The target is the bacterial UPF0173 metal-dependent hydrolase ACP_3152.

Target sequence: MANLKGASVTWLGHSTVLVTTPKGTNILIDPFIEQNPKFPRDYKFPEKIDLILVTHGHFDHTADVLPMAKKYNAPVVATFELAAFFQSKGAENTVGMNIGGTFRHADVAVTQTEARHTSGIQDGDKFVYGGVPTGFVLTIDNGPVLYHSGDTTVFSDMQLIRDLYAPEFGMLPIGDHYTMGPKAAALAVKYLGIKEVLPLHFGTWPPLVGRPEELEKHLAGAGVAVHKVEPGTTLH

Starting minibinder sequence: MRYVTEELVREAAREAGLEDHPRYGAPALAMPEQGPVPVEDYERWLDELPRGEAPRRLARAARRLVRRLR

A model of the two together, with the target as the first chain:
Amino acid sequence: MANLKGASVTWLGHSTVLVTTPKGTNILIDPFIEQNPKFPRDYKFPEKIDLILVTHGHFDHTADVLPMAKKYNAPVVATFELAAFFQSKGAENTVGMNIGGTFRHADVAVTQTEARHTSGIQDGDKFVYGGVPTGFVLTIDNGPVLYHSGDTTVFSDMQLIRDLYAPEFGMLPIGDHYTMGPKAAALAVKYLGIKEVLPLHFGTWPPLVGRPEELEKHLAGAGVAVHKVEPGTTLH
Amino acid sequence: MRYVTEELVREAAREAGLEDHPRYGAPALAMPEQGPVPVEDYERWLDELPRGEAPRRLARAARRLVRRLR
């Protein structure tokens, strides 16, 4: 169990997460569904999705953005360049942001943060510039402050994210190879000052060898809850 | 330490009849590299596959191919 102050977080495998606020606002982050080996096959989305957030341009974070945006008539929030890309591909409603900016939708303030990764969009045989890689802070009215880092390694300016937003619950990659592994993720948890973490981006493919038990071991004695759950689990 | 190569991972999908599968076949495997991976880690990954006929067929084919590395 988590302490999400009436909000919920549903892990849908890899980095795909559904956040539901206390007032019922549904926010889908990094939709990767049809080709996601970890997506829970019997999962049913709610009748509405109010907002889609996209951390960066890689396929395993963007593959289902367009069909989900169309199905739910949901705005797509991304960096300026990535949002422009989705608009060029037929997204009817996009919000181009950038690092450090905040966009309000209903009962949520969405702040875009830096990340240490890449963000190229594979479009056919070419990589197109997809802006810089990012994460998101969700500041929920009468609810928690949540942090979804996107793909990253640990970086010292995570301490600025702590100082500015004081996130309570973090969603962080631990899979290694393309992102930080468990050791670096444990340091990220400490820099962010979070007390609860949902590990992401592990075990989806064979090279993503980091596991939650390793993260938990590195955090032993730190008073941090590591949520070791299966895809399809909703935390409250 | 012995390693599973990307070629073995892709061959497992072919042997399982899953080459066109959206999650385990060539479309899904085209983006991220699938190896090299230590054999222990690959076998752990196979143990963690979701329930279902396709994952089960993949795991059987993959374990057969891993045995031939010896």
């Amino acid at each position: 169990m988590a302490n999400l102050k009436g909000a919920s977080v549903t892990w849908l495998g890899h980095s795909t997460v559904l956040v539901t606020t206390p007032k019922g606002t549904n926010i889908l982050i990094d939709p990767f569904i049809e080709q996601n080996p970890k997506f829970p096959r019997d999962y049913k989305f709610p009748e509405k999705i109010d907002l889609i957030l996209v951390t960066h341009g890689h396929f395993d974070h963007t593959a289902d953005v367009l069909p989900m945006a169309k199905k739910y008539n949901a705005p797509v929030v991304a960096t300026f360049e990535l949002a422009a890309f989705f608009q060029s591909k037929g997204a009817e409603n996009t919000v181009g942001m950038n690092i450090g900016g905040t966009f309000r939708h209903a009962d949520v303030a969405v702040t875009q943060t830096e990340a240490r990764h890449t963000s190229g969009i594979q479009d056919g045989d070419k990589f197109v510039y997809g802006g810089v890689p990012t994460g998101f802070v969700l500041t929920i009215d009468n609810g928690p402050v949540l942090y979804h880092s996107g793909d990253t390694t640990v970086f010292s300016d995570m301490q600025l994210i702590r100082d500015l937003y004081a996130p309570e619950f973090g969603m962080l990659p631990i899979g290694d190879h393309y992102t930080m592994g468990p050791k670096a993720a444990a340091l990220a948890v400490k820099y962010l000052g979070i007390k609860e973490v949902l590990p992401l981006h592990f075990g989806t493919w064979p090279p993503l060898v980091g596991r939650p038990e390793e993260l938990e071991k590195h955090l032993a004695g730190a008073g941090v809850a590591v949520h070791k759950v299966e895809p399809g689990t909703t935390l409250h | 330490m012995r390693y599973v190569t990307e070629e073995l991972v892709r061959e497992a999908a072919r042997e399982a009849g899953l080459e066109d599968h959206p999650r385990y076949g060539a479309p899904a495997l085209a983006m991220p590299e699938q190896g090299p991976v230590p054999v222990e880690d690959y076998e752990r990954w196979l143990d963690e596959l979701p329930r279902g006929e396709a994952p089960r067929r993949l795991a059987r084919a993959a374990r057969r191919l891993v045995r031939r590395l010896r």

All structures here are computed, and every effect on binding is a prediction that no experiment has checked.

## Step 1: P32I/E33L

With P32I/E33L, the binder ranks higher than the starting design. I32, in its second helix, keeps proline's contact with target W205 and takes over the backbone hydrogen bond to target Y178 from position 33. In the adjoining loop, L33 meets target P207, a nonpolar pairing that may outweigh a few contacts lost elsewhere. This variant becomes the template, the best design so far and the base for further substitutions.

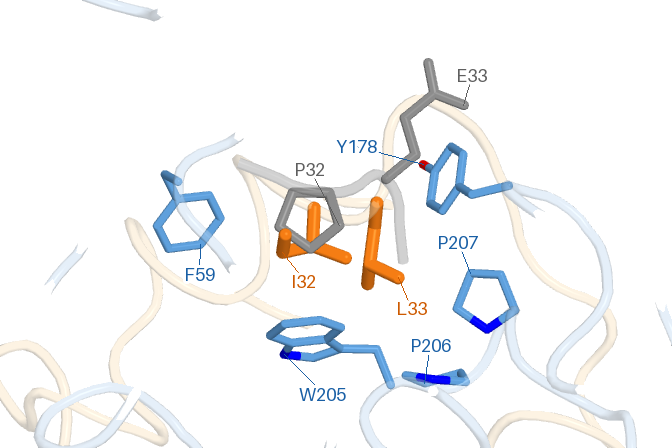
P32I/E33L near target Y178, W205 and P207, with old side chains in gray, new ones in orange and target residues in blue. Dashes in these pictures mark polar contacts in a single prediction; the text counts only contacts that most of the models share.

## Step 2: E6K/L8F/L29F

E6K/L8F/L29F is predicted to boost binding. Positions 6 and 8, in the binder's first helix, have no lasting target contact before or after. In the second helix, L29 only grazes target W205, whereas F29 rests against it. This aromatic pairing is the likeliest explanation, though it is not tested alone. All three substitutions enter the template.

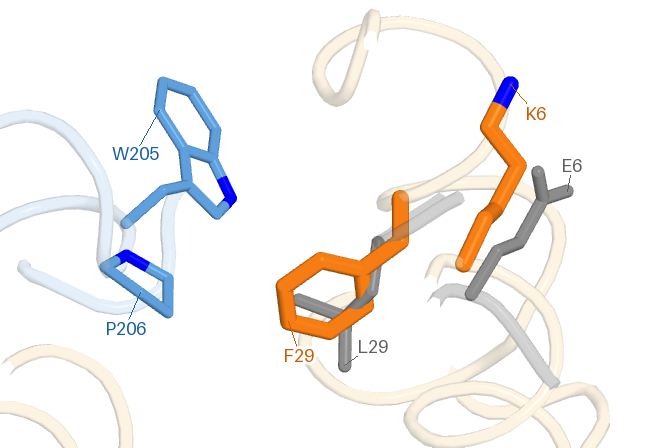
L29F and E6K, shown with target W205 and P206.

## Step 3: I32K/R44S

The I32K/R44S variant ranks lower and is set aside. K32 preserves isoleucine's contacts and adds a salt bridge to target D60, while S44, in the third helix, gives up arginine's contact with target R211. Partly burying a charge may cost more than the salt bridge returns, but either substitution could be responsible.

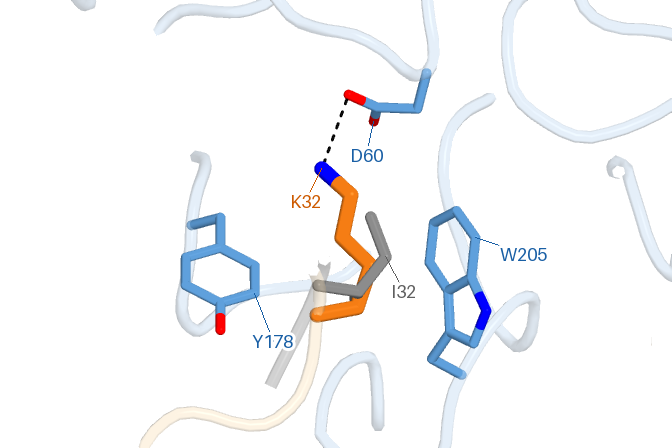
I32K among target D60, Y178 and W205.

## Step 4: Y42F/P50E

Y42F/P50E leaves predicted binding about the same, and the template stands. In the third helix, F42 lies against target P206 as tyrosine does, suggesting that the hydroxyl is dispensable. Binder loop position 50 stays peripheral: proline brushes target P37, and glutamate brushes target P37, F39 and R41.

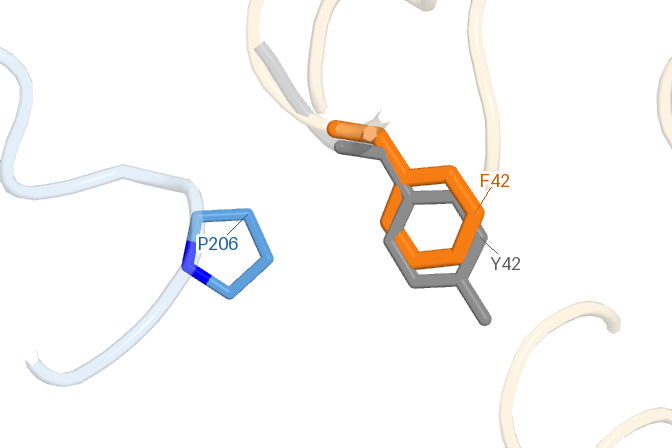
Y42F beside target P206.

## Step 5: I32P/Y42F

I32P/Y42F ranks about level with the template and is not adopted. The restored proline keeps both the backbone hydrogen bond to target Y178 and the contact with target W205. Since isoleucine appears unnecessary here, the gain in step 1 probably owes more to E33L.

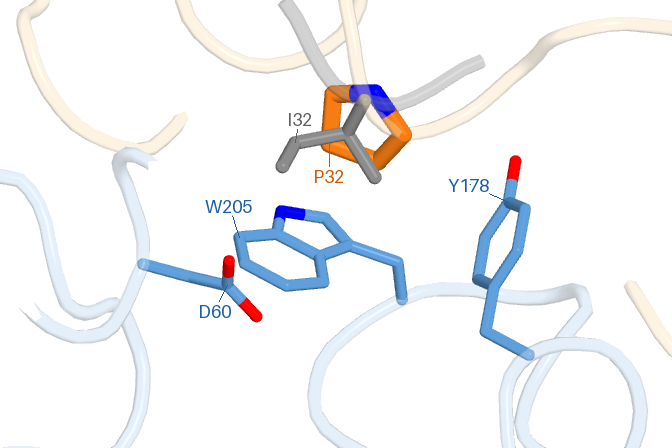
I32P with target D60, Y178 and W205.

## Step 6: P22T/R23A/E48W

P22T/R23A/E48W ranks far lower, and the variant cannot be placed reliably on the target. In the template, binder P22 is marginal, but its loop neighbor R23 hydrogen-bonds to the backbone of target E34 and lies along target Q35, N36, P37 and R41. Binder E48, in the third helix, forms a salt bridge with target R211. Replacing R23 and E48 together plausibly removes two anchors.

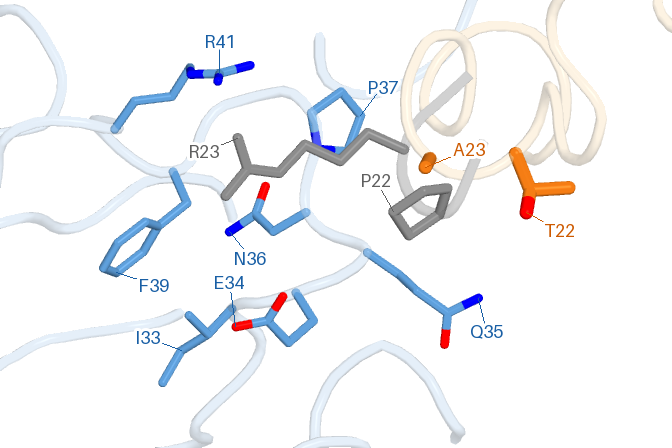
R23A and P22T, overlaid on the template's pose, near target E34, Q35, N36, P37 and R41.

## Step 7: D41M/R44L

D41M/R44L, both in the third helix, is predicted to diminish binding. M41 keeps aspartate's contact with target V209 and also reaches target P206, while L44 retains only a faint contact with target R211. The extra nonpolar contact apparently fails to compensate for removing two charged side chains, and the template is kept.

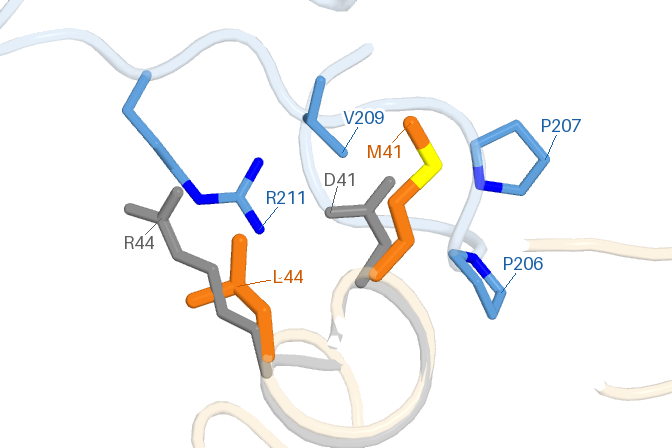
D41M/R44L facing target P206, P207, V209 and R211.

## Step 8: I32V/R44E

The ranking hardly moves with I32V/R44E, so neither is retained. V32 maintains isoleucine's interactions and also touches target F59. E44 removes the positive charge beside target R211, but scarcely reaches that residue and forms no salt bridge. Relief of repulsion may simply balance the lost contact.

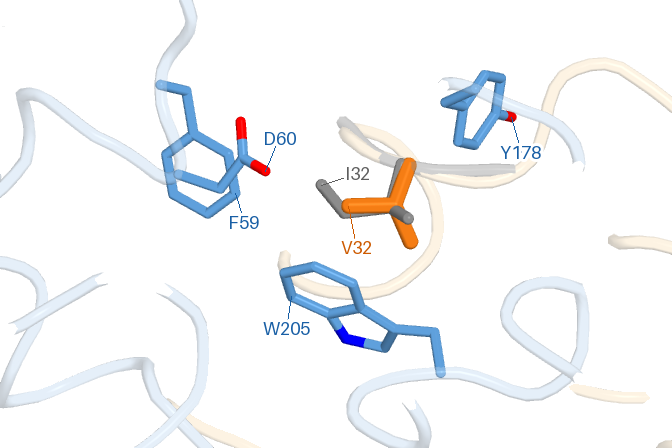
I32V amid target F59, D60, Y178 and W205.

## Step 9: L33G/W45T

L33G/W45T is predicted to diminish binding sharply. G33 loses leucine's contact with target P207. In the third helix, T45 still meets target W205 and P206 but lacks tryptophan's hydrogen bond to the backbone of target T204. Binder I32 also loses its bond to target Y178. A looser loop and a smaller buried surface could both contribute.

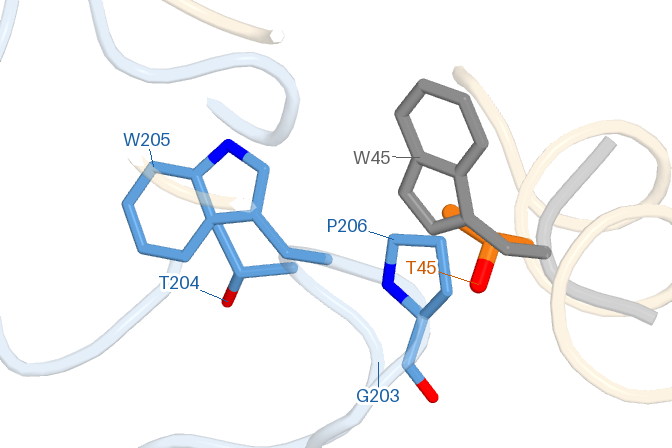
W45T against target G203, T204, W205 and P206.

## Step 10: Y24F/I32P

Y24F/I32P ranks on a par with the template, which stays in place. Binder loop residue F24 sits more fully against target P37 than tyrosine does, and P32 adds target F59 to the contacts that isoleucine makes. Binder M31 also reaches target F127. These additions bring no evident benefit, so contacts alone are an imperfect guide.

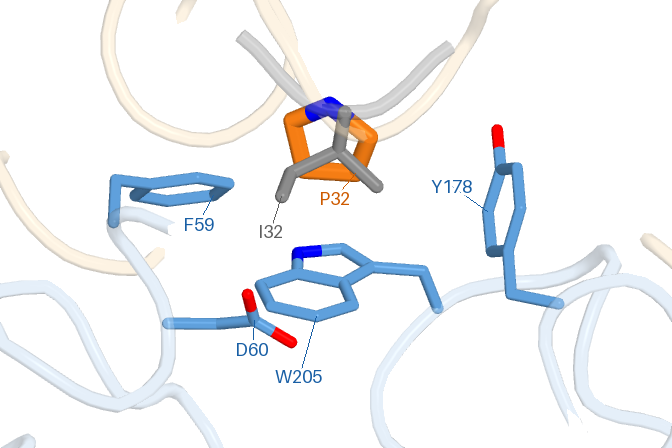
I32P near target F59, D60, Y178 and W205.

## Step 11: Y24V/F29N/W45F

With Y24V/F29N/W45F, the design ranks far lower. V24 loses a light contact with target P37, from which binder R23 also withdraws. N29 still touches target W205 and hydrogen-bonds to it, but offers no aromatic ring. F45 lies against target T204, W205 and P206, yet lacks the indole NH for the bond to the target backbone. Any of these losses may matter.

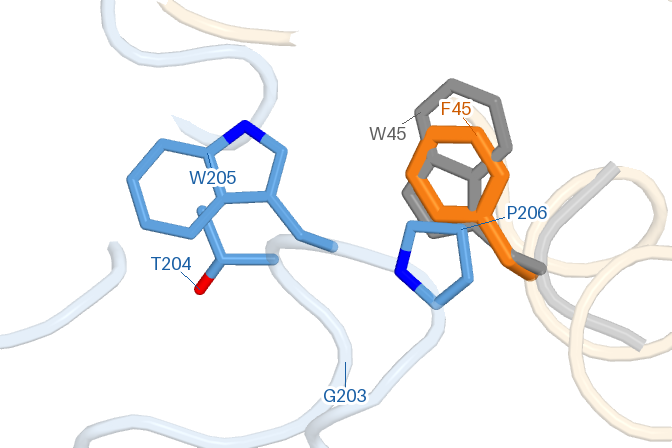
W45F alongside target G203, T204, W205 and P206.

## Step 12: I32P/D41L/Y42F

I32P/D41L/Y42F ranks lower than the template. P32 and F42 preserve the existing contacts and are neutral together in step 5, which points to D41L. Leucine meets target V209 just as aspartate does, so the contacts do not explain the loss. Aspartate's charge or its compatibility with water may be useful here.

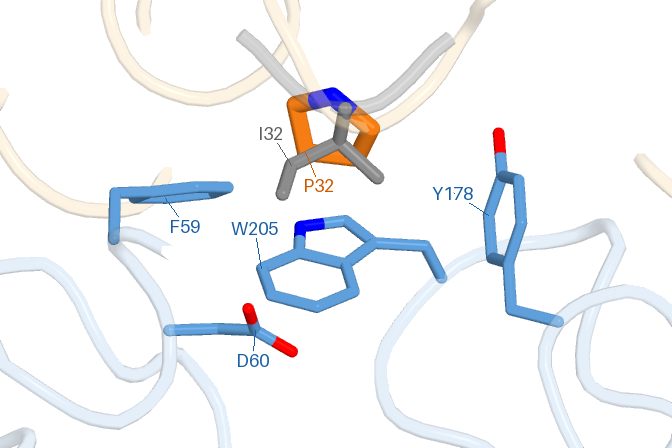
I32P, with target F59, D60, Y178 and W205 around it.

## Step 13: R23L/I32K/Y42I

R23L/I32K/Y42I is predicted to diminish binding greatly. L23 stays against target Q35, N36 and P37 but cannot hydrogen-bond to the backbone of target E34. K32 again pairs with target D60. I42 still touches target P206, although binder V37 loses hold of target P206 and P207. The missing hydrogen bond and the lysine are both plausible causes, in line with steps 6 and 3.

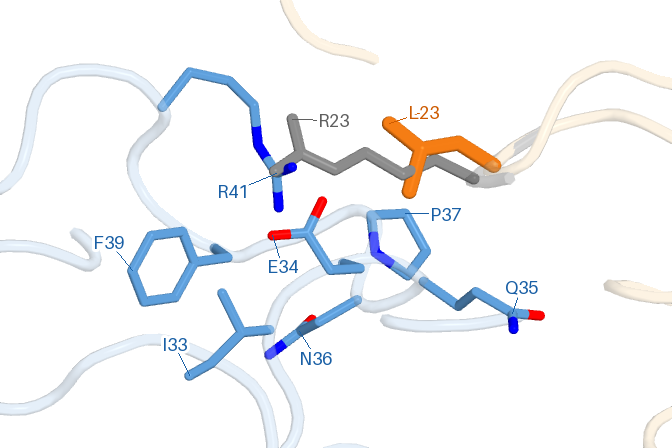
R23L beside target E34, Q35, N36, P37 and R41.

## Step 14: Y42L/V66I

Y42L/V66I ranks higher and becomes the template. L42 only skims target P206, where tyrosine makes fuller contact, and position 66, in the fourth helix, remains outside the interface. Binder V37 loses target P207, but binder I32 gains target F59, and binder W45 adds a hydrogen bond to the backbone of target G203 and settles against target T204. The pair may act indirectly, by letting other side chains seat better.

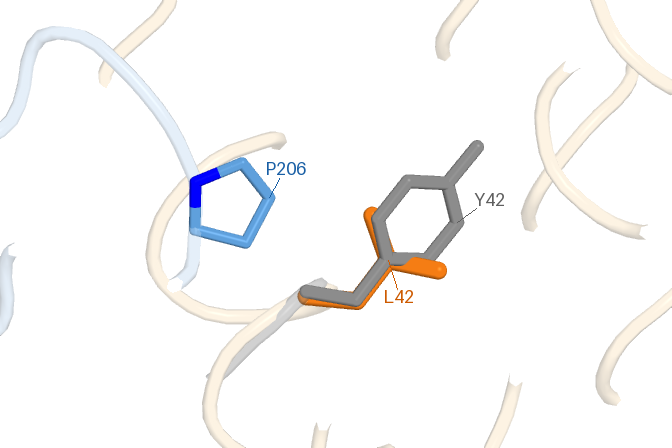
Y42L next to target P206.

## Step 15: R44Q/E48I

R44Q/E48I ranks far lower than the new template. I48 keeps the hydrogen bond from its backbone to target K38 and touches target G203, but the salt bridge to target R211 disappears. Q44 hardly reaches that arginine, and the binder shifts position. Because step 8 tolerates a weakened contact at position 44, the lost salt bridge is the stronger suspect.

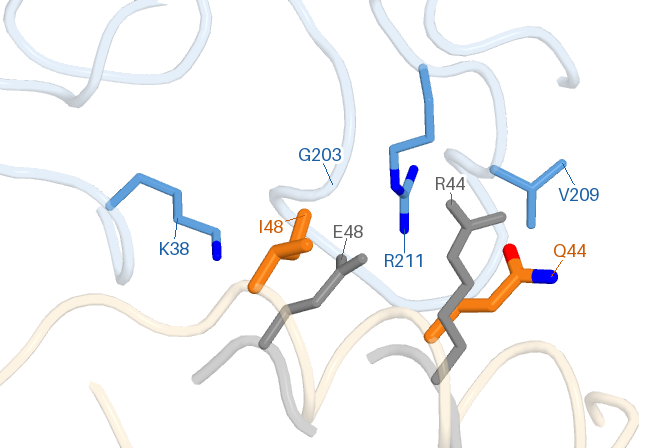
R44Q/E48I with target K38, G203, V209 and R211.

## Step 16: G35N/W45Y/E48R

G35N/W45Y/E48R is predicted to diminish binding severely, and no dependable bound arrangement emerges. Binder loop residue G35 has no regular target contact in the template, so the other changes are likelier causes. Tyrosine may not reproduce the bonds from W45 to the backbone of target G203 and T204, and R48 would confront target R211 with a like charge.

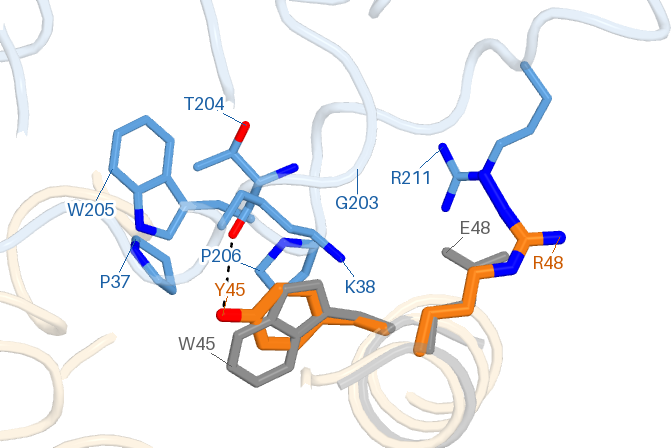
W45Y/E48R, shown with target K38, G203, T204, W205 and R211.

## Step 17: R23D/D41I

The R23D/D41I variant ranks far lower. D23 forms a salt bridge with target R41 and a hydrogen bond to the backbone of target N36, but forfeits the bond to target E34 and much of arginine's contact along that loop. I41 adds target P206 to its contact with target V209. Arginine's reach may matter more than charge pairing, and a nonpolar residue at binder position 41 again accompanies a loss.

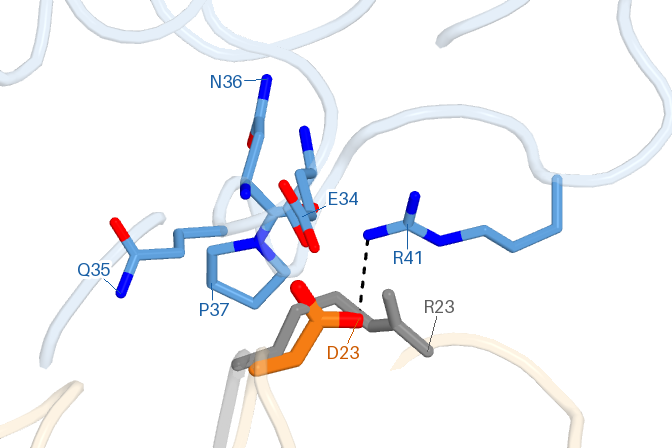
R23D near target E34, Q35, N36, P37 and R41.

## Step 18: P22Y/R44W

P22Y/R44W is predicted to diminish binding markedly. Y22 turns a glancing contact with target E34 into a fuller one, W44 lies against target R211 without arginine's like charge, and binder R23 gains hydrogen bonds to the target backbone. These seemingly favorable contacts leave the result unexplained, and the template is unchanged.

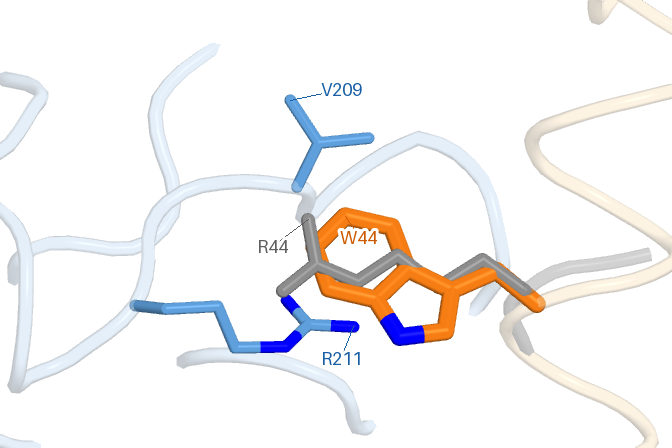
R44W beside target V209 and R211.

## The resulting design

The best design overall is the template from step 14. It carries E6K/L8F/L29F/P32I/E33L/Y42L/V66I, ranks far higher than the starting design, and has a confidently predicted interface.

Final sequence: MRYVTKEFVREAAREAGLEDHPRYGAPAFAMILQGPVPVEDLERWLDELPRGEAPRRLARAARRLIRRLR

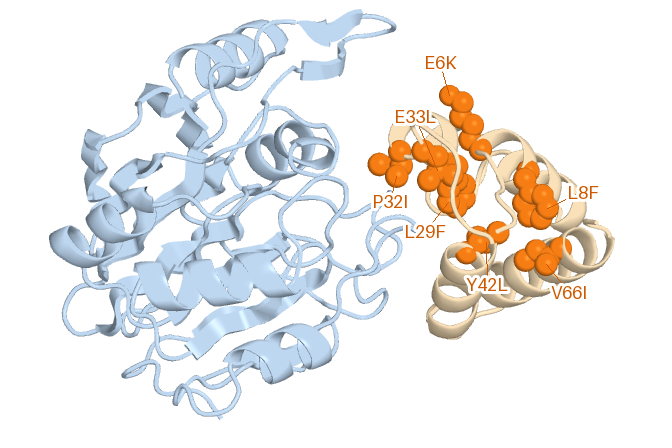
The whole final complex, with the target in pale blue, the binder in pale orange and side chains that differ from the start as orange spheres.

## What the predictions favor

The predictions favor nonpolar side chains around target W205, P206 and P207. The binder supplies an aromatic ring at position 29, leucine at 33 and tryptophan at 45, which also hydrogen-bonds to the target backbone. Binder position 32 accepts isoleucine, valine or proline while its backbone bonds to target Y178, and binder M31 rests against target F59 and Q122. At binder position 42, tyrosine and phenylalanine appear interchangeable, and leucine is favored when accompanied by V66I.

Polar binder residues complete the interface: R23 reaches along the target loop from E34 to R41, E48 pairs with target R211, and D41 is preferred beside target V209. Binder position 44 tolerates arginine or glutamate.

Designs rank lower when they replace binder R23, W45 or E48, put lysine at 32, or make 41 nonpolar, although most of this evidence comes from combined substitutions. The predictions favor preserving these residues' existing interactions over trading them for a new salt bridge or more hydrophobic contact.